The target is a gene transfer agent (GTA) like protein from Methylobacteriaceae.

Target sequence: MRTDTSRTAHYAEFAGRRRKFELRLGEIGELERRCGAGIGAIMLRLANHTFYGADVRETVRLGLIGGGEDLAGAEALMRYTVDGFPLSTHLQLAADILSAAVAGVEPEGNGETEGRSDAPATSPSGTAPGA

Starting minibinder: SSLEEALRIFEEEVKKREEKARKRGEDVKIKIKALMEVEGNILAILLSNSGRPMFLVLDKDGVRWADFNQ

Backbone model:
């Protein structure tokens, strides 16, 4: 298998290299435990600019782990790239990682695909007997 | 039903944003990808045609965009 078809991985430049970040259920559970909040609440705190340091740090660290970094390597990256620097530097990265985990990403491959999912998201629940 | 109303509000906000971009000559398309209720607020995760995530928050004071430009 040479192709990464993950629907929840985010790739970005970090600490001098393009790296894979991915939060799957195990990493999400640990993130929530360490932040003391559900993933939605963590995202809301980021959106409100009321985040705690762990909201950023642990998202990036656990994203690296889910993307394949070992525990010691991820911690070292945090110590050398995050822990002595402004958290705002990494705020967008944390948001991107969380968004990929919750909302997914398009598989890398075809660029803009038009797919049927372009239809209005709520049309079936608007008037349909869905209750 | 609060999610149904929130989605209607978010769709209207998306249309406004797309129209403002069109007036600037930009071709912006934004899709709502997920909704969640969080602590009495409703959070939407959206993706633009550039692939950058965007957020809308609905609370008791109304709807607002969240932007992580630094």
């Amino acid at each position: 298998m040479r192709t990464d078809t993950s629907r929840t991985a985010h790739y970005a430049e970090f600490a001098g290299r393009r790296r894979k970040f991915e939060l799957r259920l195990g990493e999400i559970g640990e993130l929530e435990r360490r932040c003391g909040a559900g993933i939605g609440a963590i995202m809301l705190r980021l959106a409100n600019h009321t985040f705690y340091g762990a909201d950023v740090r642990e998202t990036v660290r656990l994203g690296l782990i889910g993307g394949g970094e070992d525990l010691a390597g991820a911690e070292a990256l945090m110590r050398y790239t995050v822990d002595g620097f402004p958290l705002s530097t990494h705020l967008q990265l944390a948001a991107d990682i969380l968004s990929a985990a919750v909302a997914g990403v398009e598989p890398e491959g075809n660029g803009e695909t038009e797919g049927r999912s372009d239809a209005p998201a709520t049309s079936p629940s608007g008037t349909a007997p869905g209750a | 039903s609060s999610l149904e109303e929130a989605l209607r509000i978010f769709e209207e906000e998306v249309k406004k944003r797309e129209e403002k971009a069109r007036k600037r000559g930009e071709d912006v398309k934004i899709k709502i990808k997920a909704l969640m209720e969080v602590e009495g607020n409703i959070l939407a995760i959206l993706l633009s045609n550039s692939g950058r995530p965007m957020f809308l928050v609905l609370d008791k004071d109304g709807v607002r965009w969240a932007d992580f430009n630094q």

Every structure and every change in binding described here is a computed prediction, with no measurement behind it.

## E4D and E39D

What happens if two binder glutamates are shortened, with E4D and E39D? The pair is predicted to be harmless but brings no gain, so the starting design remains the current lead. Position 4, in the first helix, has no lasting target contact with either side chain. The loop residue E39 only brushes target A41 and L44, and aspartate gives up that touch while keeping the negative charge.

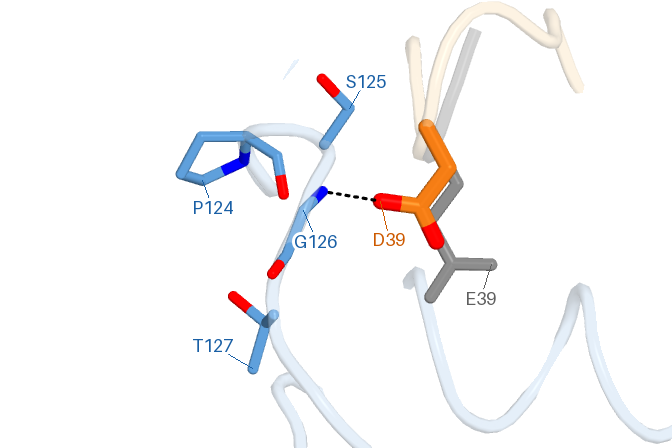
E39D with target P124, S125, G126 and T127, the old binder overlaid on the new pose; the old side chain is gray, the new one orange and the target's residues blue. These views use one predicted model apiece and draw its polar contacts as dashes; only those that persist from model to model count as bonds in the text.

## L35I

Does moving a side-chain branch, with L35I in the binder's first strand, matter? The prediction stays level, and the substitution is not kept. Neither leucine nor isoleucine makes steady contact with the target, and both are hydrophobic and of the same size.

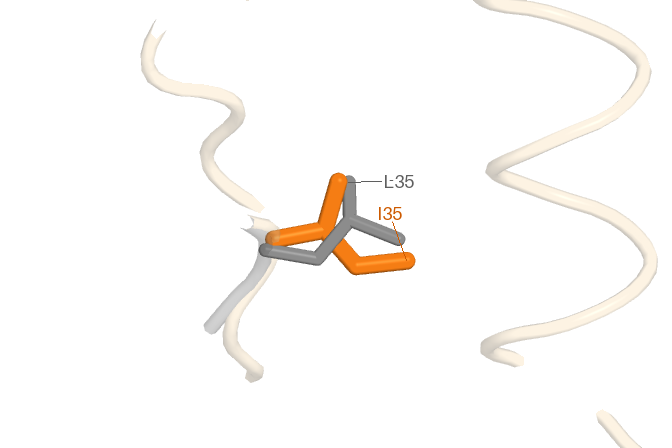
L35I, with the old binder overlaid on the new pose and no target residue near enough to draw.

## L43K

How does the binder's second strand respond to L43K? The predicted loss is large. Leucine packs against target M43, whereas the lysine design has no reliable docked arrangement. A likely reason is that burying a charge against methionine strips it of water and offers no polar partner in return.

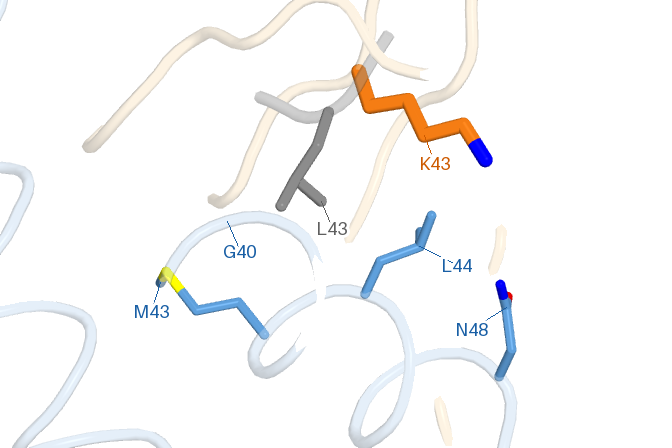
L43K with target G40, M43, L44 and N48.

## N41Q and L47R

What about N41Q and L47R together, on that same strand? This design comes out ahead in the prediction and becomes the current lead. Binder Q41 keeps asparagine's packing on target L44, and its longer side chain also reaches a hydrogen bond with target N48. Binder L47 had no steady partner, but arginine donates a hydrogen bond to the backbone of target G104. Either new bond could help, and we cannot divide the credit.

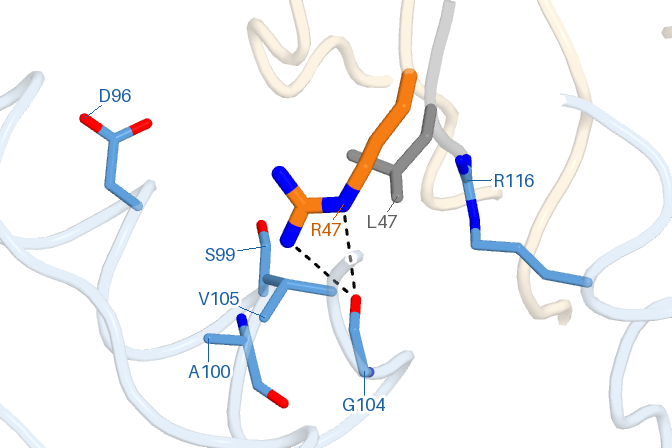
L47R with target D96, S99, A100, G104, V105 and R116.

## N49S

Is anything changed by N49S, in a binder loop? The design is expected to bind about as well as the current lead, which stays. Both residues are small and polar, and neither holds a contact with the target.

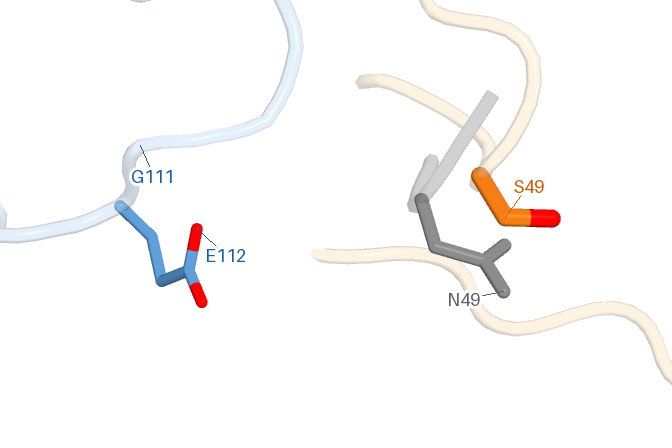
N49S with target G111 and E112.

## D67Q

And D67Q, in the loop near the binder's C-terminus? It is predicted to be very harmful. Aspartate only grazes target H49, yet with glutamine the complex cannot be modelled with confidence. So light a contact does not explain this. The charge or short length of aspartate may help shape the loop.

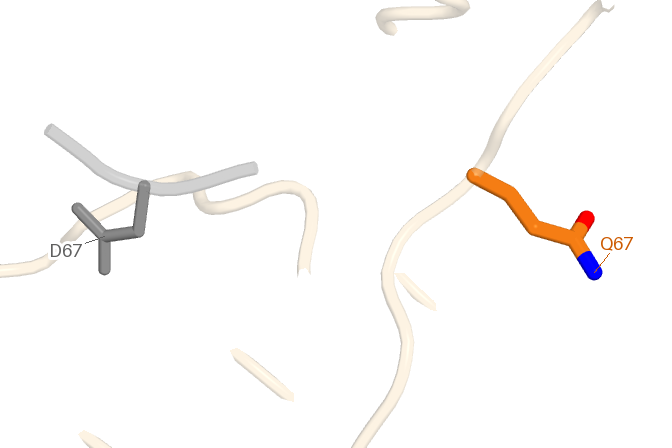
D67Q overlaid on the earlier design's pose, with no target residue near enough to draw.

## I32L and A66W

What follows from pairing I32L in the first strand with A66W in the C-terminal loop? The design falls far behind in the prediction. Binder position 32 has no steady target contact before or after. Alanine 66 packs on target A47, while tryptophan packs on both A47 and H49 and hydrogen bonds to the A47 backbone. Extra contacts evidently do not guarantee a predicted gain. The bulky ring may crowd this spot, though the pairing prevents firm blame.

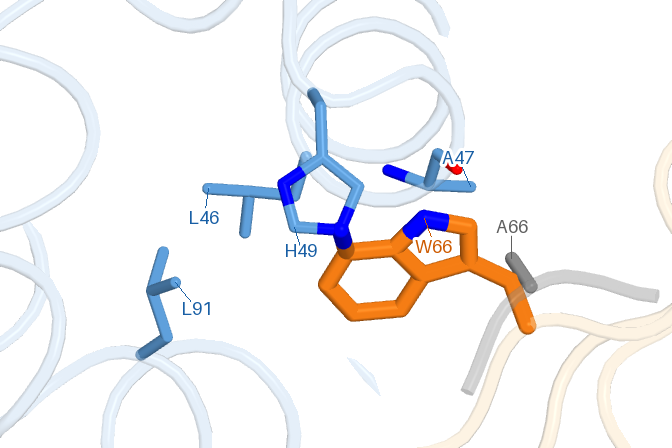
A66W with target L46, A47, H49 and L91.

## E37L

Does trading a charge for a hydrocarbon, with E37L in the first strand, make a difference? There is neither a predicted gain nor a loss. Neither residue engages the target steadily. The neighboring binder M36 picks up packing on target M43 and V102, but the current lead is not displaced.

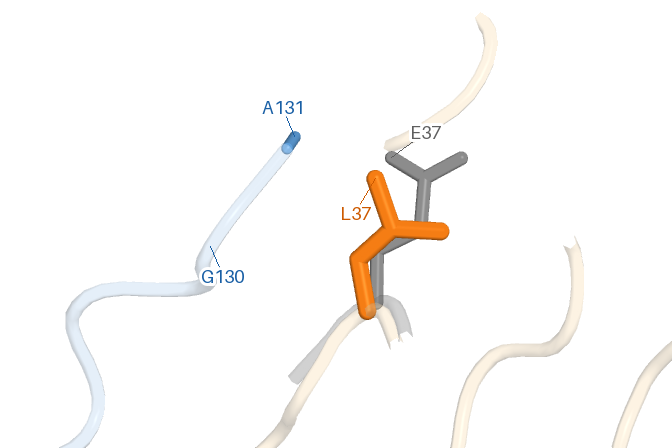
E37L with target G130 and A131, the old binder overlaid on the new pose.

## E37Y

How about an aromatic ring there, with E37Y? This design is expected to be a weaker binder. Tyrosine, like glutamate, has no steady target partner, so the contacts offer no explanation. Since leucine is tolerated, losing the charge is unlikely to be the whole cause.

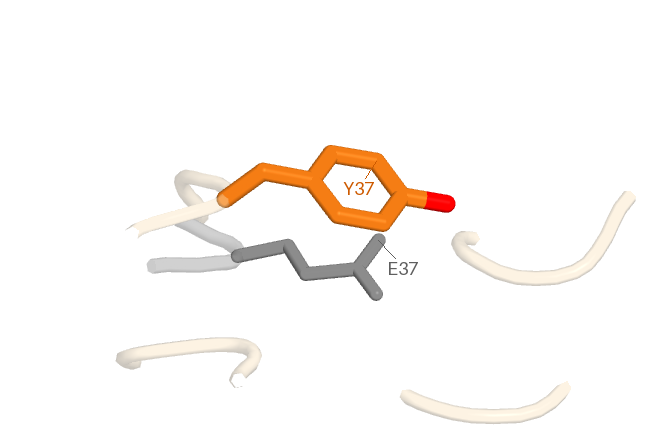
E37Y, with no target residue near enough to draw.

## I32K and L35V

What do I32K and L35V do together in the first strand? They bring a large predicted loss. Neither original residue holds the target steadily, yet the new design has no dependable binding mode. The substitutions might disturb the binder's own fold, but we cannot tell which is responsible.

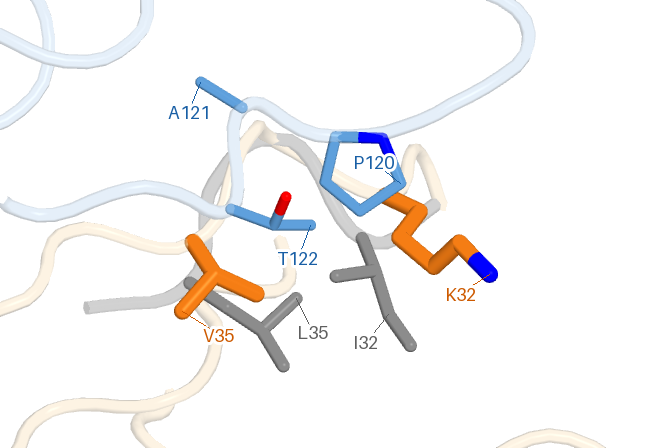
I32K and L35V overlaid on the earlier design's pose, with target P120, A121 and T122.

## E39Y

Returning to the binder's loop position 39, what does E39Y do? It comes out far behind in the prediction. Glutamate lies lightly against target A41 and L44, and with tyrosine the binder's placement becomes uncertain. Aspartate was tolerated here, so either the added bulk or the missing charge could matter.

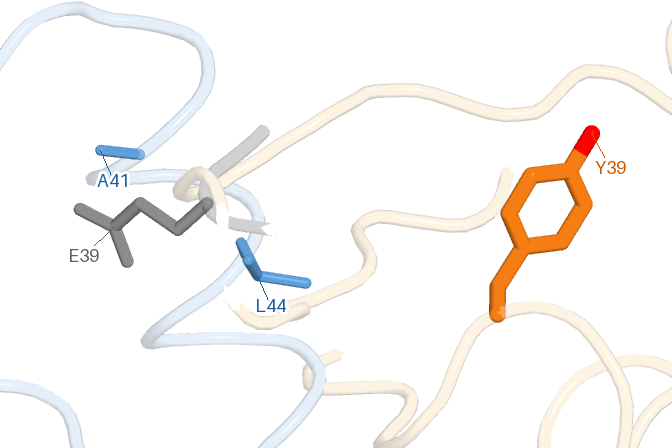
E39Y overlaid on the earlier design's pose, with target A41 and L44.

## E39M

And a slimmer, flexible side chain, with E39M? This too is expected to be a much weaker binder. Glutamate's faint contact with target A41 and L44 again gives way to a complex that cannot be placed reliably. Taken together, the three replacements suggest that this loop needs an acidic, or at least polar, residue, although the contacts do not show why.

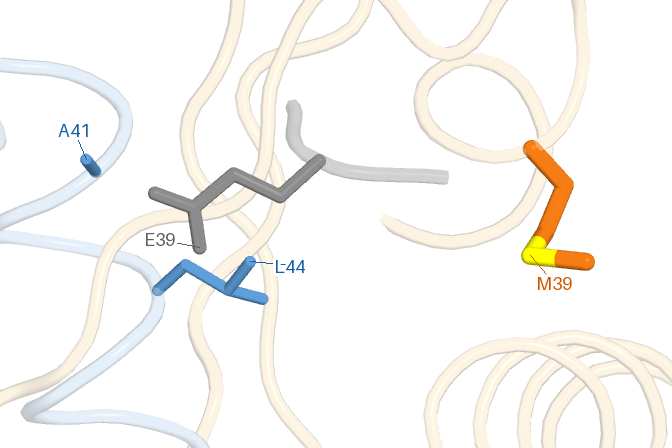
E39M overlaid on the earlier design's pose, with target A41 and L44.

## F68Q

What is the effect of F68Q, near the binder's C-terminus? The substitution is predicted to be harmful. Phenylalanine packs against target L46, A47, L91, Q92 and A95, a mostly nonpolar patch. Glutamine merely skims L46, H49, L91, Q92 and A95, and the binder shifts position. A flexible amide probably cannot cover this surface as the hydrophobic ring does.

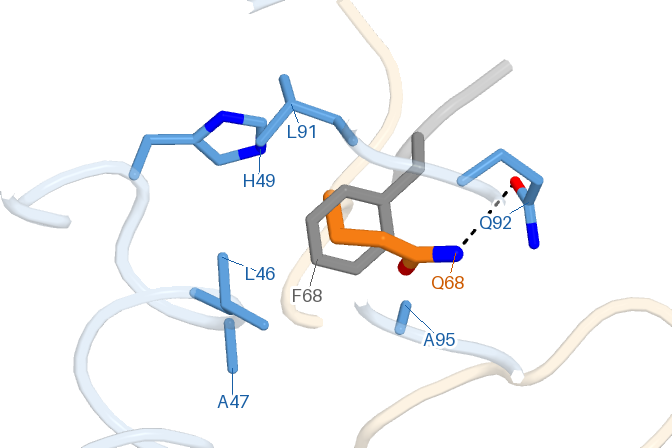
F68Q with target L46, A47, H49, L91, Q92 and A95.

## A66G

What if A66G removes a methyl group from the same loop? The result is a predicted gain, and this design becomes the current lead. Alanine packs on target A47, whereas glycine hardly meets it, so added packing here is not the explanation. Glycine may let the loop bend more freely or approach more closely, which would also fit the poor showing of the design containing tryptophan.

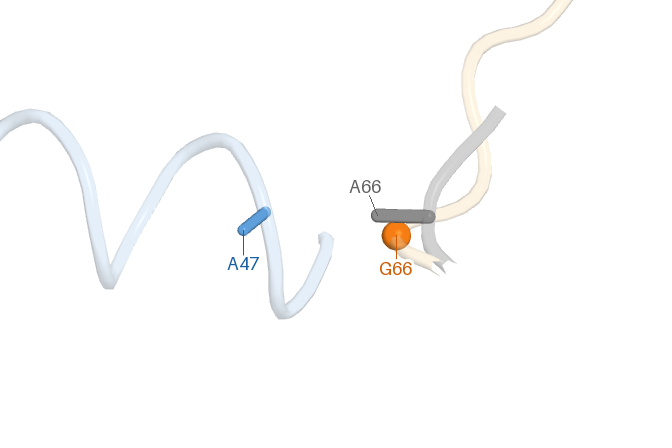
A66G with target A47.

## I32M and L35F

How do I32M and L35F fare in the first strand? They are predicted to be harmless, with no advantage, and are not kept. In the current lead, binder I32 packs on target P120, and the L35 backbone hydrogen bonds to the backbone of target A121. Both contacts vanish in the new design, which suggests that touching the target's tail contributes little.

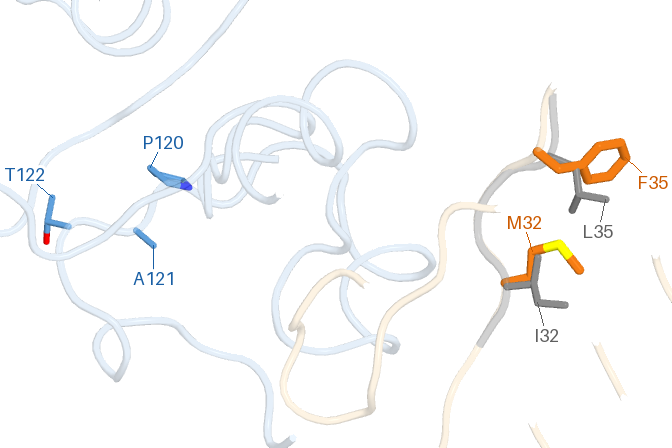
I32M and L35F with target P120, A121 and T122.

## L35I with G66 present

What does L35I do on the current lead? Again it comes out even in the prediction and is set aside. The backbone hydrogen bond to target A121 disappears and the binder shifts, with isoleucine finding no steady partner. That bond once more looks dispensable.

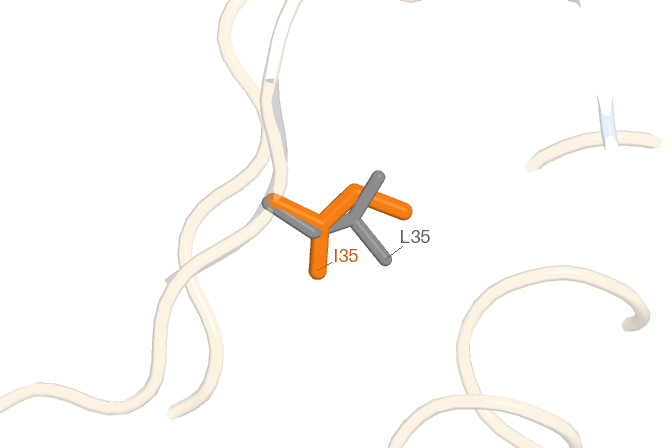
L35I, with the old binder overlaid on the new pose and no target residue near enough to draw.

## P53A

What comes of P53A, in the binder's third strand? The design comes out far ahead in the prediction and takes over as the current lead. Proline packs on target A95, D96 and S99. Alanine keeps the packing on A95 and D96 and adds hydrogen bonds through its backbone to target Q92 and D96. Proline has no backbone NH and restricts the chain, so replacing it plausibly frees a donor and lets the strand settle against the helix. Elsewhere, binder I45 gains packing on target S99, and the G66 backbone hydrogen bonds to target H49.

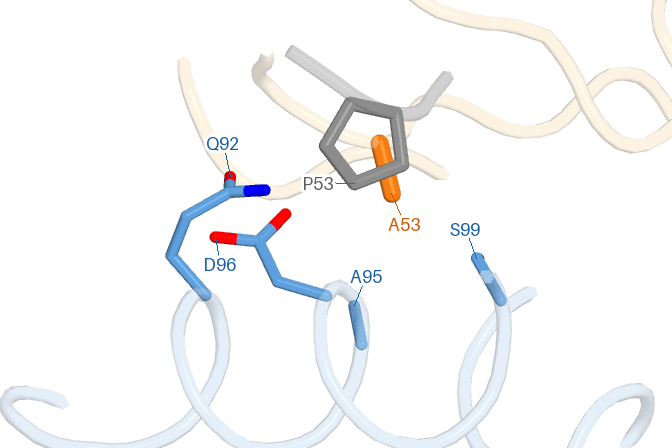
P53A with target Q92, A95, D96 and S99.

## F68Y

Does the hydroxyl added by F68Y alter things? The prediction is essentially unchanged, and the current lead keeps phenylalanine. That ring packs on target L46, H49 and L91, while tyrosine only brushes H49 and Q92, and the binder's D67 backbone loses its hydrogen bond to H49. The contacts do not explain the tie, but the contrast with glutamine suggests that an aromatic ring is what counts.

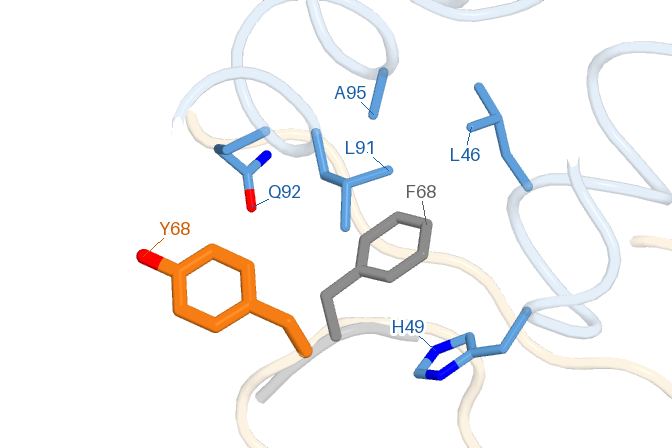
F68Y with target L46, H49, L91, Q92 and A95.

## What this target wants

The best design carries N41Q, L47R, P53A and A66G. It is expected to be a much stronger binder than the starting design, and its interface is modelled with confidence.

Final sequence: SSLEEALRIFEEEVKKREEKARKRGEDVKIKIKALMEVEGQILAILRSNSGRAMFLVLDKDGVRWGDFNQ

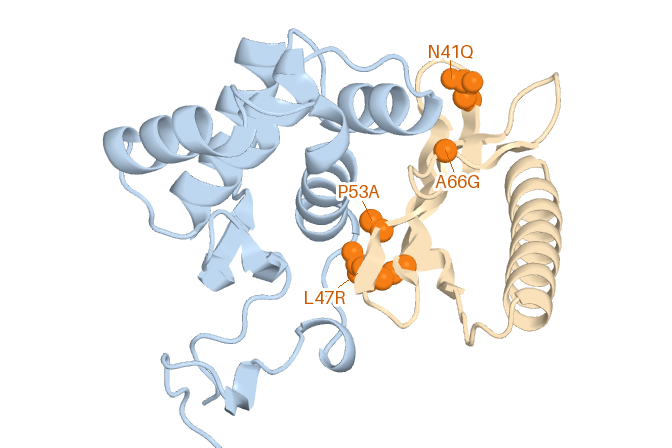
The whole final complex, with the target pale blue, the binder pale orange and the side chains that differ from the start as orange spheres.

The predictions favor a hydrophobic sheet laid against the target's helices. Binder V38, L43, I45, F55 and V57 cover a surface centered on target M43, L44, A47, A95 and V102, although only L43 was varied. An aromatic residue suits binder position 68, where phenylalanine meets target L46, H49 and L91.

Around that core, they favor polar side chains with reach. Binder Q41 and R64 hydrogen bond to target N48, R47 to the G104 backbone and R52 to Q92, while K33 forms a salt bridge with target E106. The evidence for Q41 and R47 is joint, and the other three were never changed. Small residues are preferred where the binder's own backbone makes the bonds: alanine at 53, beside target Q92 and D96, and glycine at 66, beside target H49.

The predictions argue for keeping an acidic residue at binder position 39 and aspartate at 67, and for avoiding lysine at 43, proline at 53, glutamine at 68 and tyrosine at 37. Tryptophan at 66 and the combination of I32K with L35V are also suspect, though each was seen only in a design with two substitutions.